The binder covers a largely helical face of a resolvase/invertase-type recombinase catalytic domain-containing protein from Nocardia, where a tryptophan and several other nonpolar side chains lie among arginines. The binder is a nanobody (VHH). Its structures and all effects on binding are computed estimates, presumably reasonable but not measured.

Target sequence, possibly one domain of the protein: MSFYHFAPALGYLRADLSGIRQPWDEIRMRHLAPRLGYNLRKTIVFTAATTHRIERLLDQVDRHGAEAVFVPGRHHLDGQLEVLREHVGVVIDLDDELRAGRRPRAPRAERGLSGVWKWITG

Starting nanobody: EVQLVESGGRLVRTGGSLRLSCAASGSTFDIFLMGWFRQAPGKEREVVALISEDGTDTWHADFVKGRFTISRDNAKNTVYLQMNSLKPEDTAVYYCAAEVIRLGRDYWGQGTQVTVSS

Structure prediction before any mutation:
Amino acid sequence: MSFYHFAPALGYLRADLSGIRQPWDEIRMRHLAPRLGYNLRKTIVFTAATTHRIERLLDQVDRHGAEAVFVPGRHHLDGQLEVLREHVGVVIDLDDELRAGRRPRAPRAERGLSGVWKWITG
Amino acid sequence: EVQLVESGGRLVRTGGSLRLSCAASGSTFDIFLMGWFRQAPGKEREVVALISEDGTDTWHADFVKGRFTISRDNAKNTVYLQMNSLKPEDTAVYYCAAEVIRLGRDYWGQGTQVTVSS
Repeated sequence: MSFYHFAPALGYLRADLSGIRQPWDEIRMRHLAPRLGYNLRKTIVFTAATTHRIERLLDQVDRHGAEAVFVPGRHHLDGQLEVLREHVGVVIDLDDELRAGRRPRAPRAERGLSGVWKWITG
Repeated sequence: EVQLVESGGRLVRTGGSLRLSCAASGSTFDIFLMGWFRQAPGKEREVVALISEDGTDTWHADFVKGRFTISRDNAKNTVYLQMNSLKPEDTAVYYCAAEVIRLGRDYWGQGTQVTVSS
């Protein structure tokens, strides 16, 4: 394993909800994750036809030891944001992260990780 | 505020090449992601290529792979779309777009017309 101190994370999206924006959603998660101190291991992609989506996502969280899940928006989670948050602890909703803050946020000190970039966490 | 100004669109022959530019100005330090979209007459707007603010992450649509390349000059806050082997179906208005993290909104240019003749 890398001596990189970034915590493992997964991306998750429903392709039927992302639609033609799926490339935008995926690159957003891939780019944002290291800026928040996460190593985005993979993005899990399901559709409306996929059964037991949240249970299967939780299994992937466990298999990868993920400490966070990134989603394009909470609407991808079948209304089960709190279930996921209780299991993984950190859920990053990109729409909220990137659209939050009606004014610039002052940077704060990082623990020497990803501090080269502007952070966007509150 | 962020302003995006596209340039470089013109009439070219099939098989020709063209480079589009998108200059960003204003509060550009918080730009997170930029990209090129296009809209042909009677069609929905579609994503052509995306690039992160530092140029390390890129994406290109399958219909332009091998022909179009997105790039950026970080010193000038300018994103480029190099278009080679142009086809009539590439005829569209090409839009630059930017996602700005602190303002929580997307910005769009006015578009630049690319027309590819037979």

Numbering runs sequentially along each chain, not by an antibody scheme. At the start, binder Leu33, Phe37, Leu50 and Trp59 cover the patch formed by target Pro23, Trp24 and Ile27. Binder Phe32 lies against target Arg28, His31 and Leu98, while acidic residues in CDR2 and CDR3 meet target Arg28, His31 and Arg35. Each round mutates the working design, meaning the best so far, and is judged against it.

Round 1. Under Asp106→Leu, predicted binding to the target is better. The CDR3 aspartate has no lasting contact, whereas leucine rests against target Trp24. Elsewhere, binder Asp30 gains a salt bridge to target Arg103. A nonpolar side chain probably suits the exposed indole ring better than a carboxylate, which is costly to pull out of water. Leu106 enters the working design.

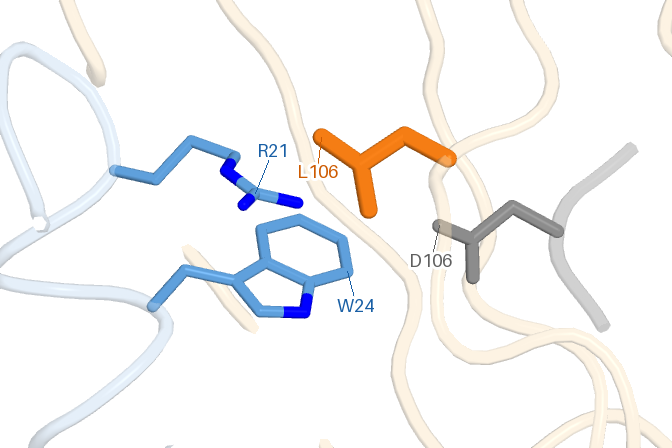
Asp106→Leu beside target Arg21 and Trp24, with the old side chain gray, the new one orange and target residues blue. These views use one predicted model apiece and draw its polar contacts as dashes; some don't hold up in repeat predictions, and the text doesn't count them.

Round 2. Judged against the working design, the Leu50→Arg variant's predicted hold on the target is far looser. Leu50 in CDR2 touches target Pro23, Trp24 and Ile27, at the heart of the nonpolar patch. The variant cannot be placed reliably, so its contacts are unknown, but burying a long, charged side chain here is a likely cause. Leu50 stays.

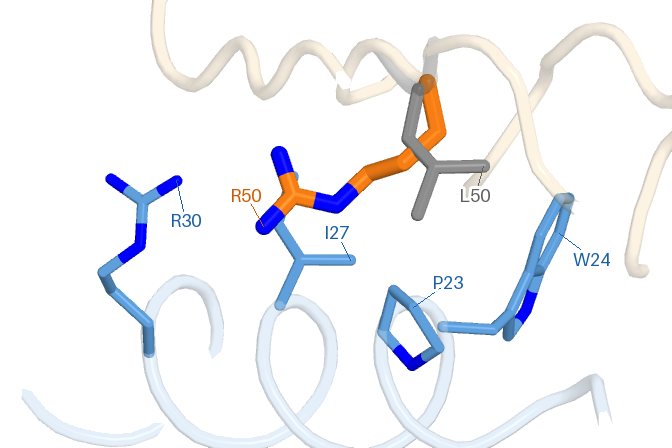
Leu50→Arg laid onto the earlier design's pose, with target Pro23, Trp24, Ile27 and Arg30.

Round 3. Carrying Ile101→Phe, the binder is predicted to interact more weakly than the working design does. In the working design, this CDR3 isoleucine lies along target loop residues Gly101 and Arg103. Phenylalanine keeps Arg103 and trades Gly101 for target Leu98 and Pro104. These contacts do not explain the loss, though the flat ring may fit the loop less well. The mutation is dropped.

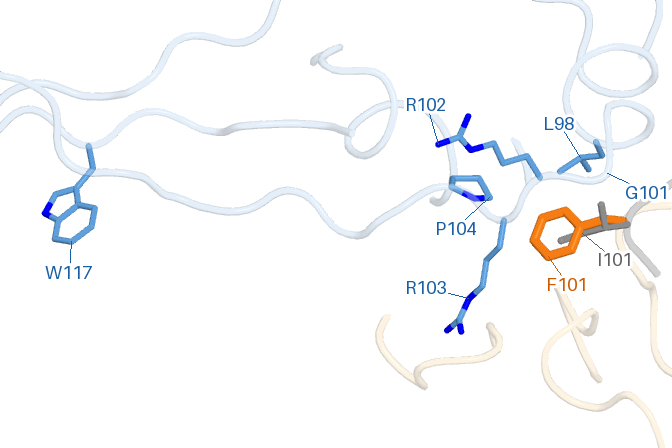
Ile101→Phe with target Leu98, Gly101, Arg103 and Pro104.

Round 4. Upon Ala98→Trp/Arg102→Asp, the complex is expected to form much less readily. In CDR3, Ala98 only grazes target Trp24, while binder Arg102 touches target Gly101 and makes a backbone-to-backbone hydrogen bond with target Leu98. Neither replacement keeps a stable contact. The binder shifts, losing among other contacts the salt bridge from its Asp54 to target Arg35. Either mutation could be responsible, and neither is kept.

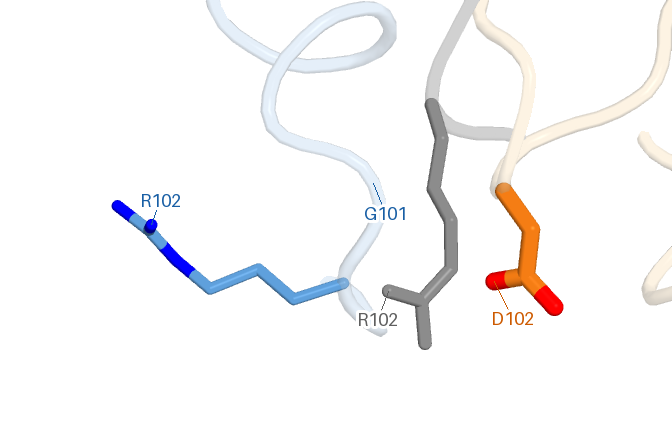
Arg102→Asp near target Gly101 and Arg102, with the old binder laid onto the new pose.

Round 5. With Asp54→Pro/Ile101→Leu, the modelled association seems to deteriorate sharply. Asp54 in CDR2 pairs with target Arg35, and binder Ile101 leans on target Gly101 and Arg103. No trustworthy arrangement emerges for the variant. Proline removes the charge and constrains the backbone, and leucine moves the side chain's branch point, but their effects cannot be separated. Both are discarded.

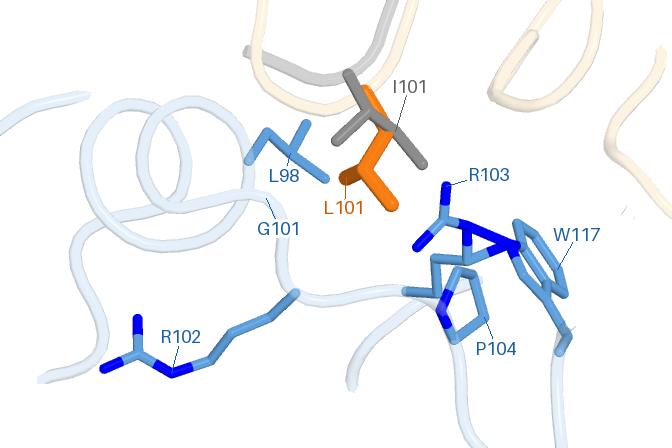
Ile101→Leu laid onto the earlier design's pose, with target Leu98, Gly101, Arg103 and Pro104.

Round 6. My read on Arg102→Ile is probably a large loss in predicted affinity. Binder position 102 gives up its backbone bond to target Leu98 and its contact with target Gly101, meeting target Pro104 instead. The binder moves, and its Asp30 and Ile101 part from target Arg103 and Gly101, respectively. A side chain branched so near the backbone may disfavor the loop shape that makes the bond. The working design is unchanged.

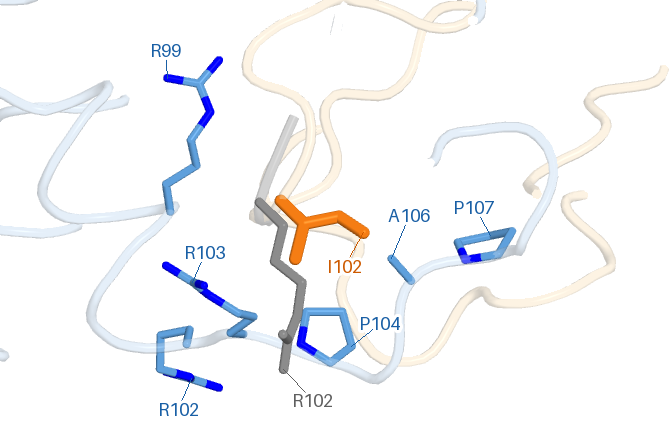
Arg102→Ile near target Arg99, Arg103 and Pro104, with the old binder laid onto the new pose.

Round 7. Under Ser52→Thr/Arg102→Gly, computed binding is better. In CDR2, threonine keeps serine's contact with target His31 and also reaches target Ile27, plausibly through its extra methyl group. Glycine loses the contact with target Gly101 but preserves the backbone bond to target Leu98, so that bond needs no arginine side chain. The gain comes despite binder Glu99 now lying near the similarly charged target Asp95. Neither mutation can be credited alone, and both join the working design.

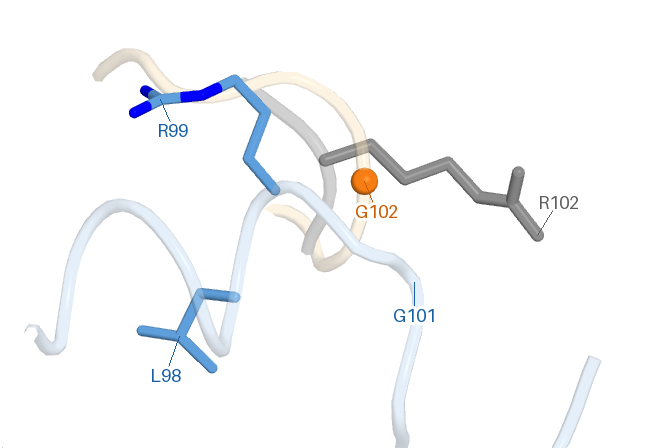
Arg102→Gly with target Leu98, Arg99 and Gly101.

Round 8. Compared with the updated working design, the Asp30→Gln/Ala98→Asp variant has a looser predicted hold. Asp30 in CDR1 forms a salt bridge with target Arg103, while neutral glutamine finds no steady partner. Binder position 98 just brushes target Trp24 with either side chain, and binder Asp57 loses its hydrogen bond to target His31. The missing charge pair may matter, as may the new carboxylate at the base of CDR3. Neither mutation is retained.

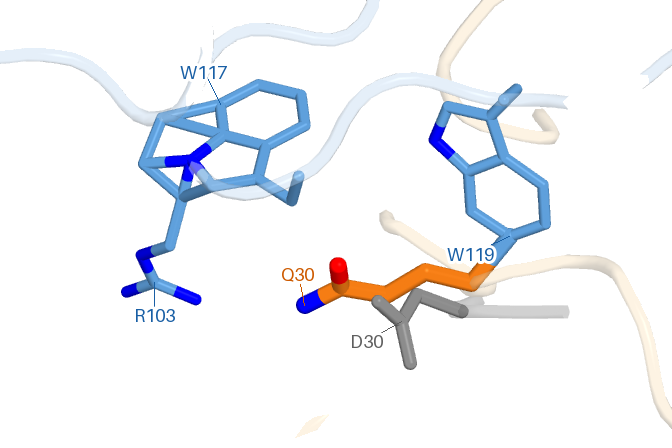
Asp30→Gln near target Arg103, Trp117 and Trp119, with the old binder laid onto the new pose.

Round 9. Carrying Asp57→Ile/Gly102→Asn, the binder roughly matches the working design in predicted interaction strength. Isoleucine in CDR2 cannot make aspartate's hydrogen bond to target His31, but it lies against target Ile27, Arg30 and His31. Asparagine retains the backbone bond to target Leu98 and touches target Gly101. Binder Trp59 picks up target Ile27 as Thr52 lets it go. Gains and losses may simply cancel, and the working design stands.

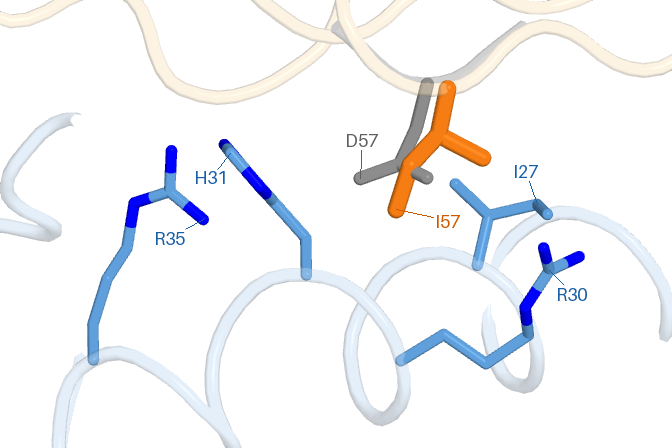
Asp57→Ile with target Ile27, Arg30, His31 and Arg35.

Round 10. Upon Glu99→Gln, the complex is predicted to form less readily. Glu99 in CDR3 sits against target Trp24 and Arg28, hydrogen bonding to the first and forming a salt bridge with the second. Glutamine touches target Trp24 and Leu98 without either polar interaction, and the bond from binder Asp57 to target His31 also goes. Since the side chains are similar in size, the charge seems worth having, even near target Asp95. Glu99 remains.

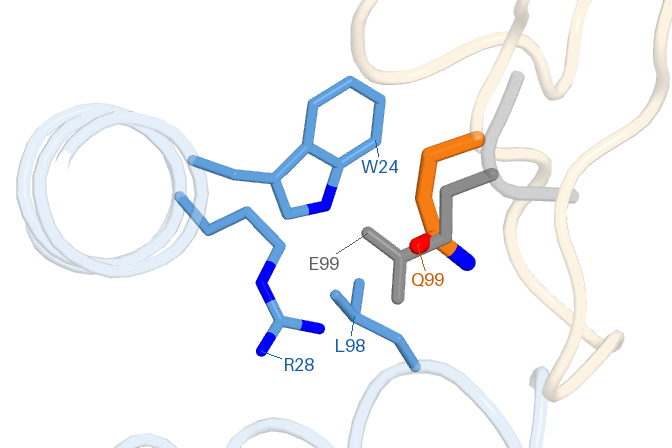
Glu99→Gln with target Trp24, Arg28 and Leu98.

Round 11. With Phe32→Gln/Trp59→Tyr, the computed association seems to deteriorate greatly. The Phe32 ring in CDR1 spans target Arg28, His31 and Leu98, whereas glutamine scarcely reaches Leu98. In CDR2, tyrosine covers target Pro23 as tryptophan does. The contacts point toward the lost phenyl ring, although this pair does not isolate it. Both mutations are set aside.

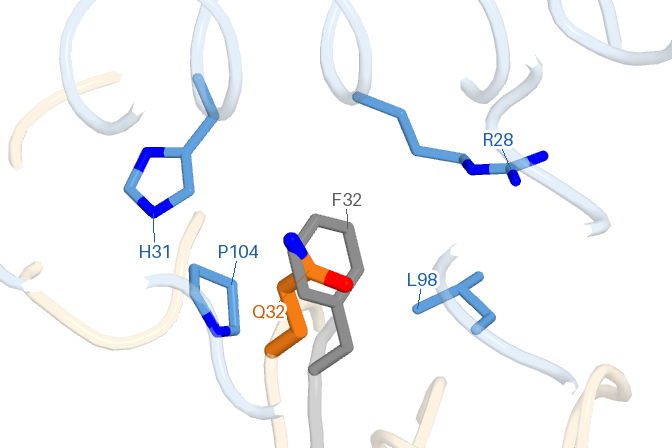
Phe32→Gln with target Arg28, His31, Leu98 and Pro104.

Round 12. I read Phe32→Val as a probable large drop in predicted affinity. Valine touches target Leu98 and Arg102 but no longer Arg28 or His31, and binder Asp57 loses its hydrogen bond to that histidine. This single mutation suggests that being nonpolar is not enough at position 32. The reach and flat face of a ring probably matter against arginine and histidine. Phe32 is kept.

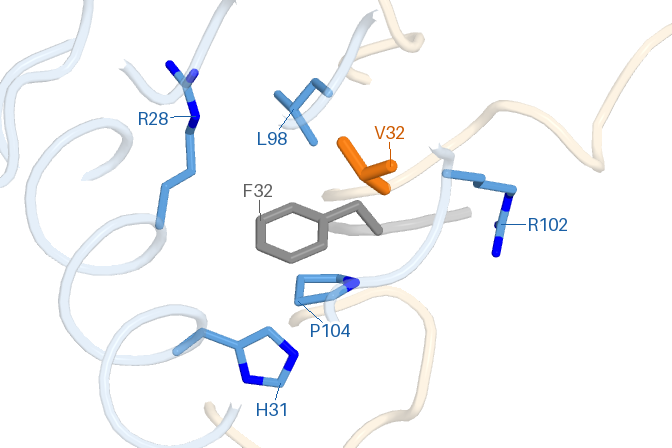
Phe32→Val with target Arg28, His31, Leu98 and Arg102.

Round 13. Under Gly102→Pro, modelled binding is worse. The backbone hydrogen bond to target Leu98 disappears, leaving only faint contact with target Leu98, Arg99 and Gly101. Proline lacks an amide hydrogen and restricts the backbone, and either property could break the bond. This fits the losses in rounds 4 and 6, where the same bond is missing. Gly102 stays.

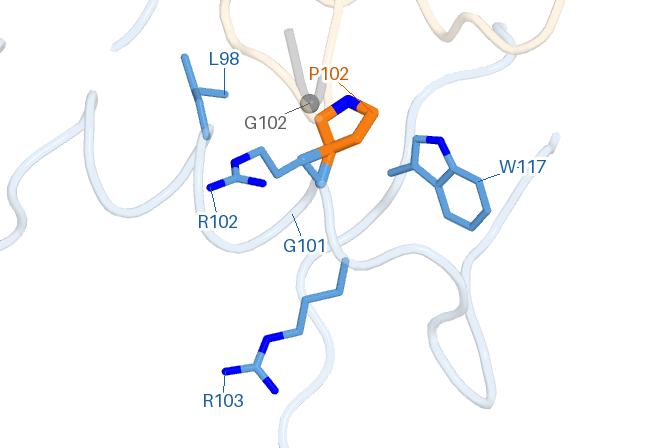
Gly102→Pro near target Leu98, Gly101 and Arg103, with the old binder laid onto the new pose.

Round 14. Set against the working design, the Asp57→Asn variant's predicted hold is neither clearly firmer nor looser. Asparagine keeps the contact with target Ile27 and the hydrogen bond to target His31, and also nestles against that histidine. A neutral amide apparently does the carboxylate's job in this setting. With no clear gain, Asp57 remains.

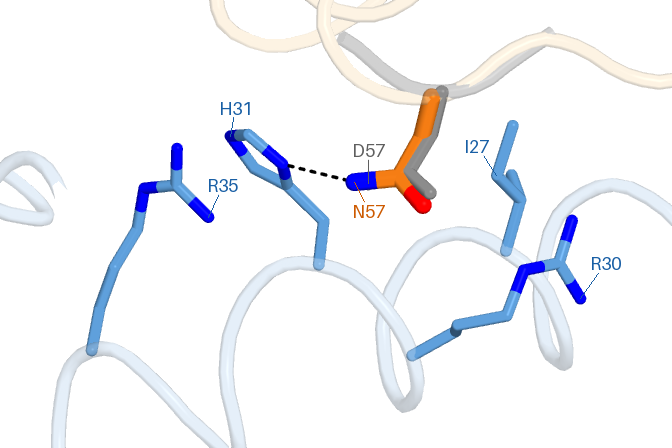
Asp57→Asn with target Ile27, Arg30, His31 and Arg35.

Round 15. Carrying Phe32→Gly/Asp54→Ser, the binder forms a far weaker predicted interaction. Glycine abandons the ring's contacts with target Arg28, His31 and Leu98, and serine cannot form the salt bridge to target Arg35. Binder Glu53 and Asp57 lose their hydrogen bonds to His31, and Asp57 also leaves target Ile27. A new contact between binder Leu33 and target Arg28 evidently does not compensate. Round 12 makes the missing ring a likely contributor, while the share of Asp54 is unknown. Neither mutation goes forward.

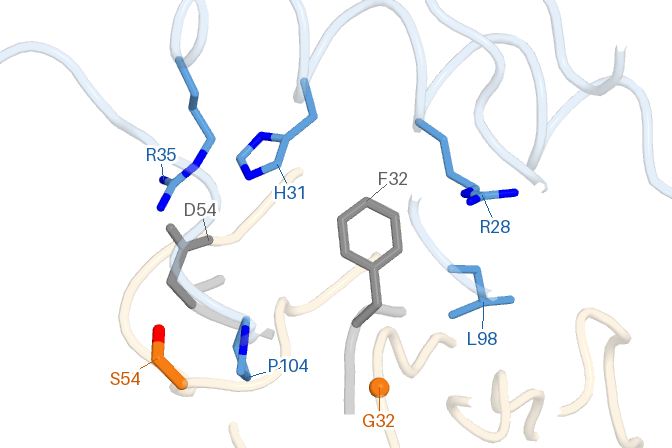
Phe32→Gly/Asp54→Ser with target Arg28, His31, Arg35 and Leu98.

Round 16. Upon Asp30→Trp/Thr58→Ala, the complex is expected to form less readily. Tryptophan exchanges the salt bridge with target Arg103 for contact with target Pro104. In CDR2, Thr58 only skims target Ile27 and Arg30, and alanine skims Ile27 alone. As in round 8, a loss accompanies removal of Asp30, though a second mutation again clouds the cause. The pair is dropped.

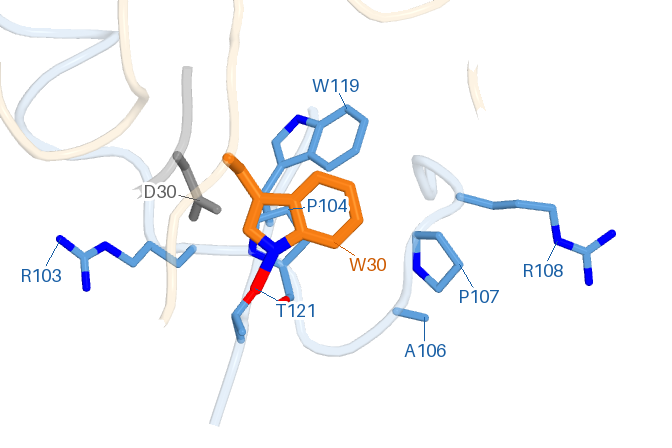
Asp30→Trp with target Arg103, Pro104, Pro107 and Trp119.

Round 17. With Asp57→Tyr, the predicted association seems to deteriorate. Tyrosine lies against target Arg30 and His31 but gives up both the hydrogen bond to His31 and the contact with target Ile27. The isoleucine variant in round 9 also lacks that bond yet holds level, so the ring's bulk or its departure from Ile27 may be the better explanation. Asp57 is retained.

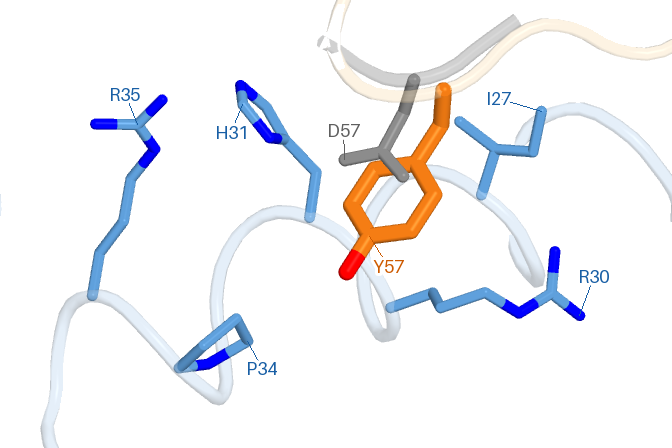
Asp57→Tyr with target Ile27, Arg30, His31 and Pro34.

Round 18. My read on Asp57→Asn/Glu99→Gln is probably a large loss in computed affinity. Asn57 preserves the contact with target Ile27 and the bond to target His31. Gln99 still touches and hydrogen bonds to target Trp24, but loses target Arg28 and its salt bridge. Alone, the first mutation is about neutral and the second plainly worse, and the contacts do not explain the larger combined loss. Removing two negative charges opposite an arginine-rich surface may compound the cost. Neither is adopted.

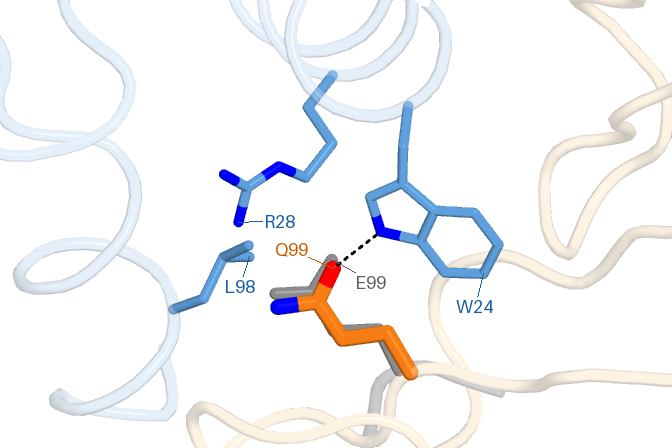
Glu99→Gln with target Trp24, Arg28 and Leu98.

The best design overall is the one from round 7, carrying Ser52→Thr/Arg102→Gly/Asp106→Leu. It is predicted to bind far better than the starting nanobody, with moderate confidence in the modelled interface.

Final sequence: EVQLVESGGRLVRTGGSLRLSCAASGSTFDIFLMGWFRQAPGKEREVVALITEDGTDTWHADFVKGRFTISRDNAKNTVYLQMNSLKPEDTAVYYCAAEVIGLGRLYWGQGTQVTVSS

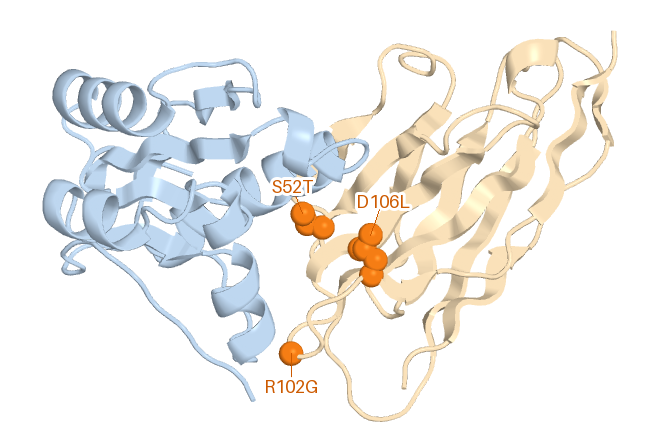
The whole final complex, with the target pale blue, the binder pale orange and the side chains that differ from the start as orange spheres.

The predictions favor a binder that surrounds target Pro23, Trp24 and Ile27 with nonpolar side chains. Binder Leu50 sits centrally, supported by Leu33, Phe37 and Trp59, and Leu106 extends the cover over target Trp24 and Arg21. They also favor an aromatic ring at binder position 32, spanning target Arg28, His31 and Leu98. Around this core, acidic residues suit the target's arginines. The clearest case is binder Glu99 with target Arg28, while Asp30 with target Arg103 and Asp54 with target Arg35 rest on paired mutations only.

In CDR3, isoleucine is preferred to phenylalanine at 101, and position 102 does best with residues that preserve the backbone bond to target Leu98, as glycine, arginine and asparagine do. In CDR2, threonine at 52 is favored in combination with Gly102, and position 57 accepts aspartate, asparagine or, alongside Asn102, isoleucine. The predictions argue against arginine at 50, small side chains at 32, tyrosine at 57, isoleucine or proline at 102, and neutralizing Glu99, especially together with Asp57.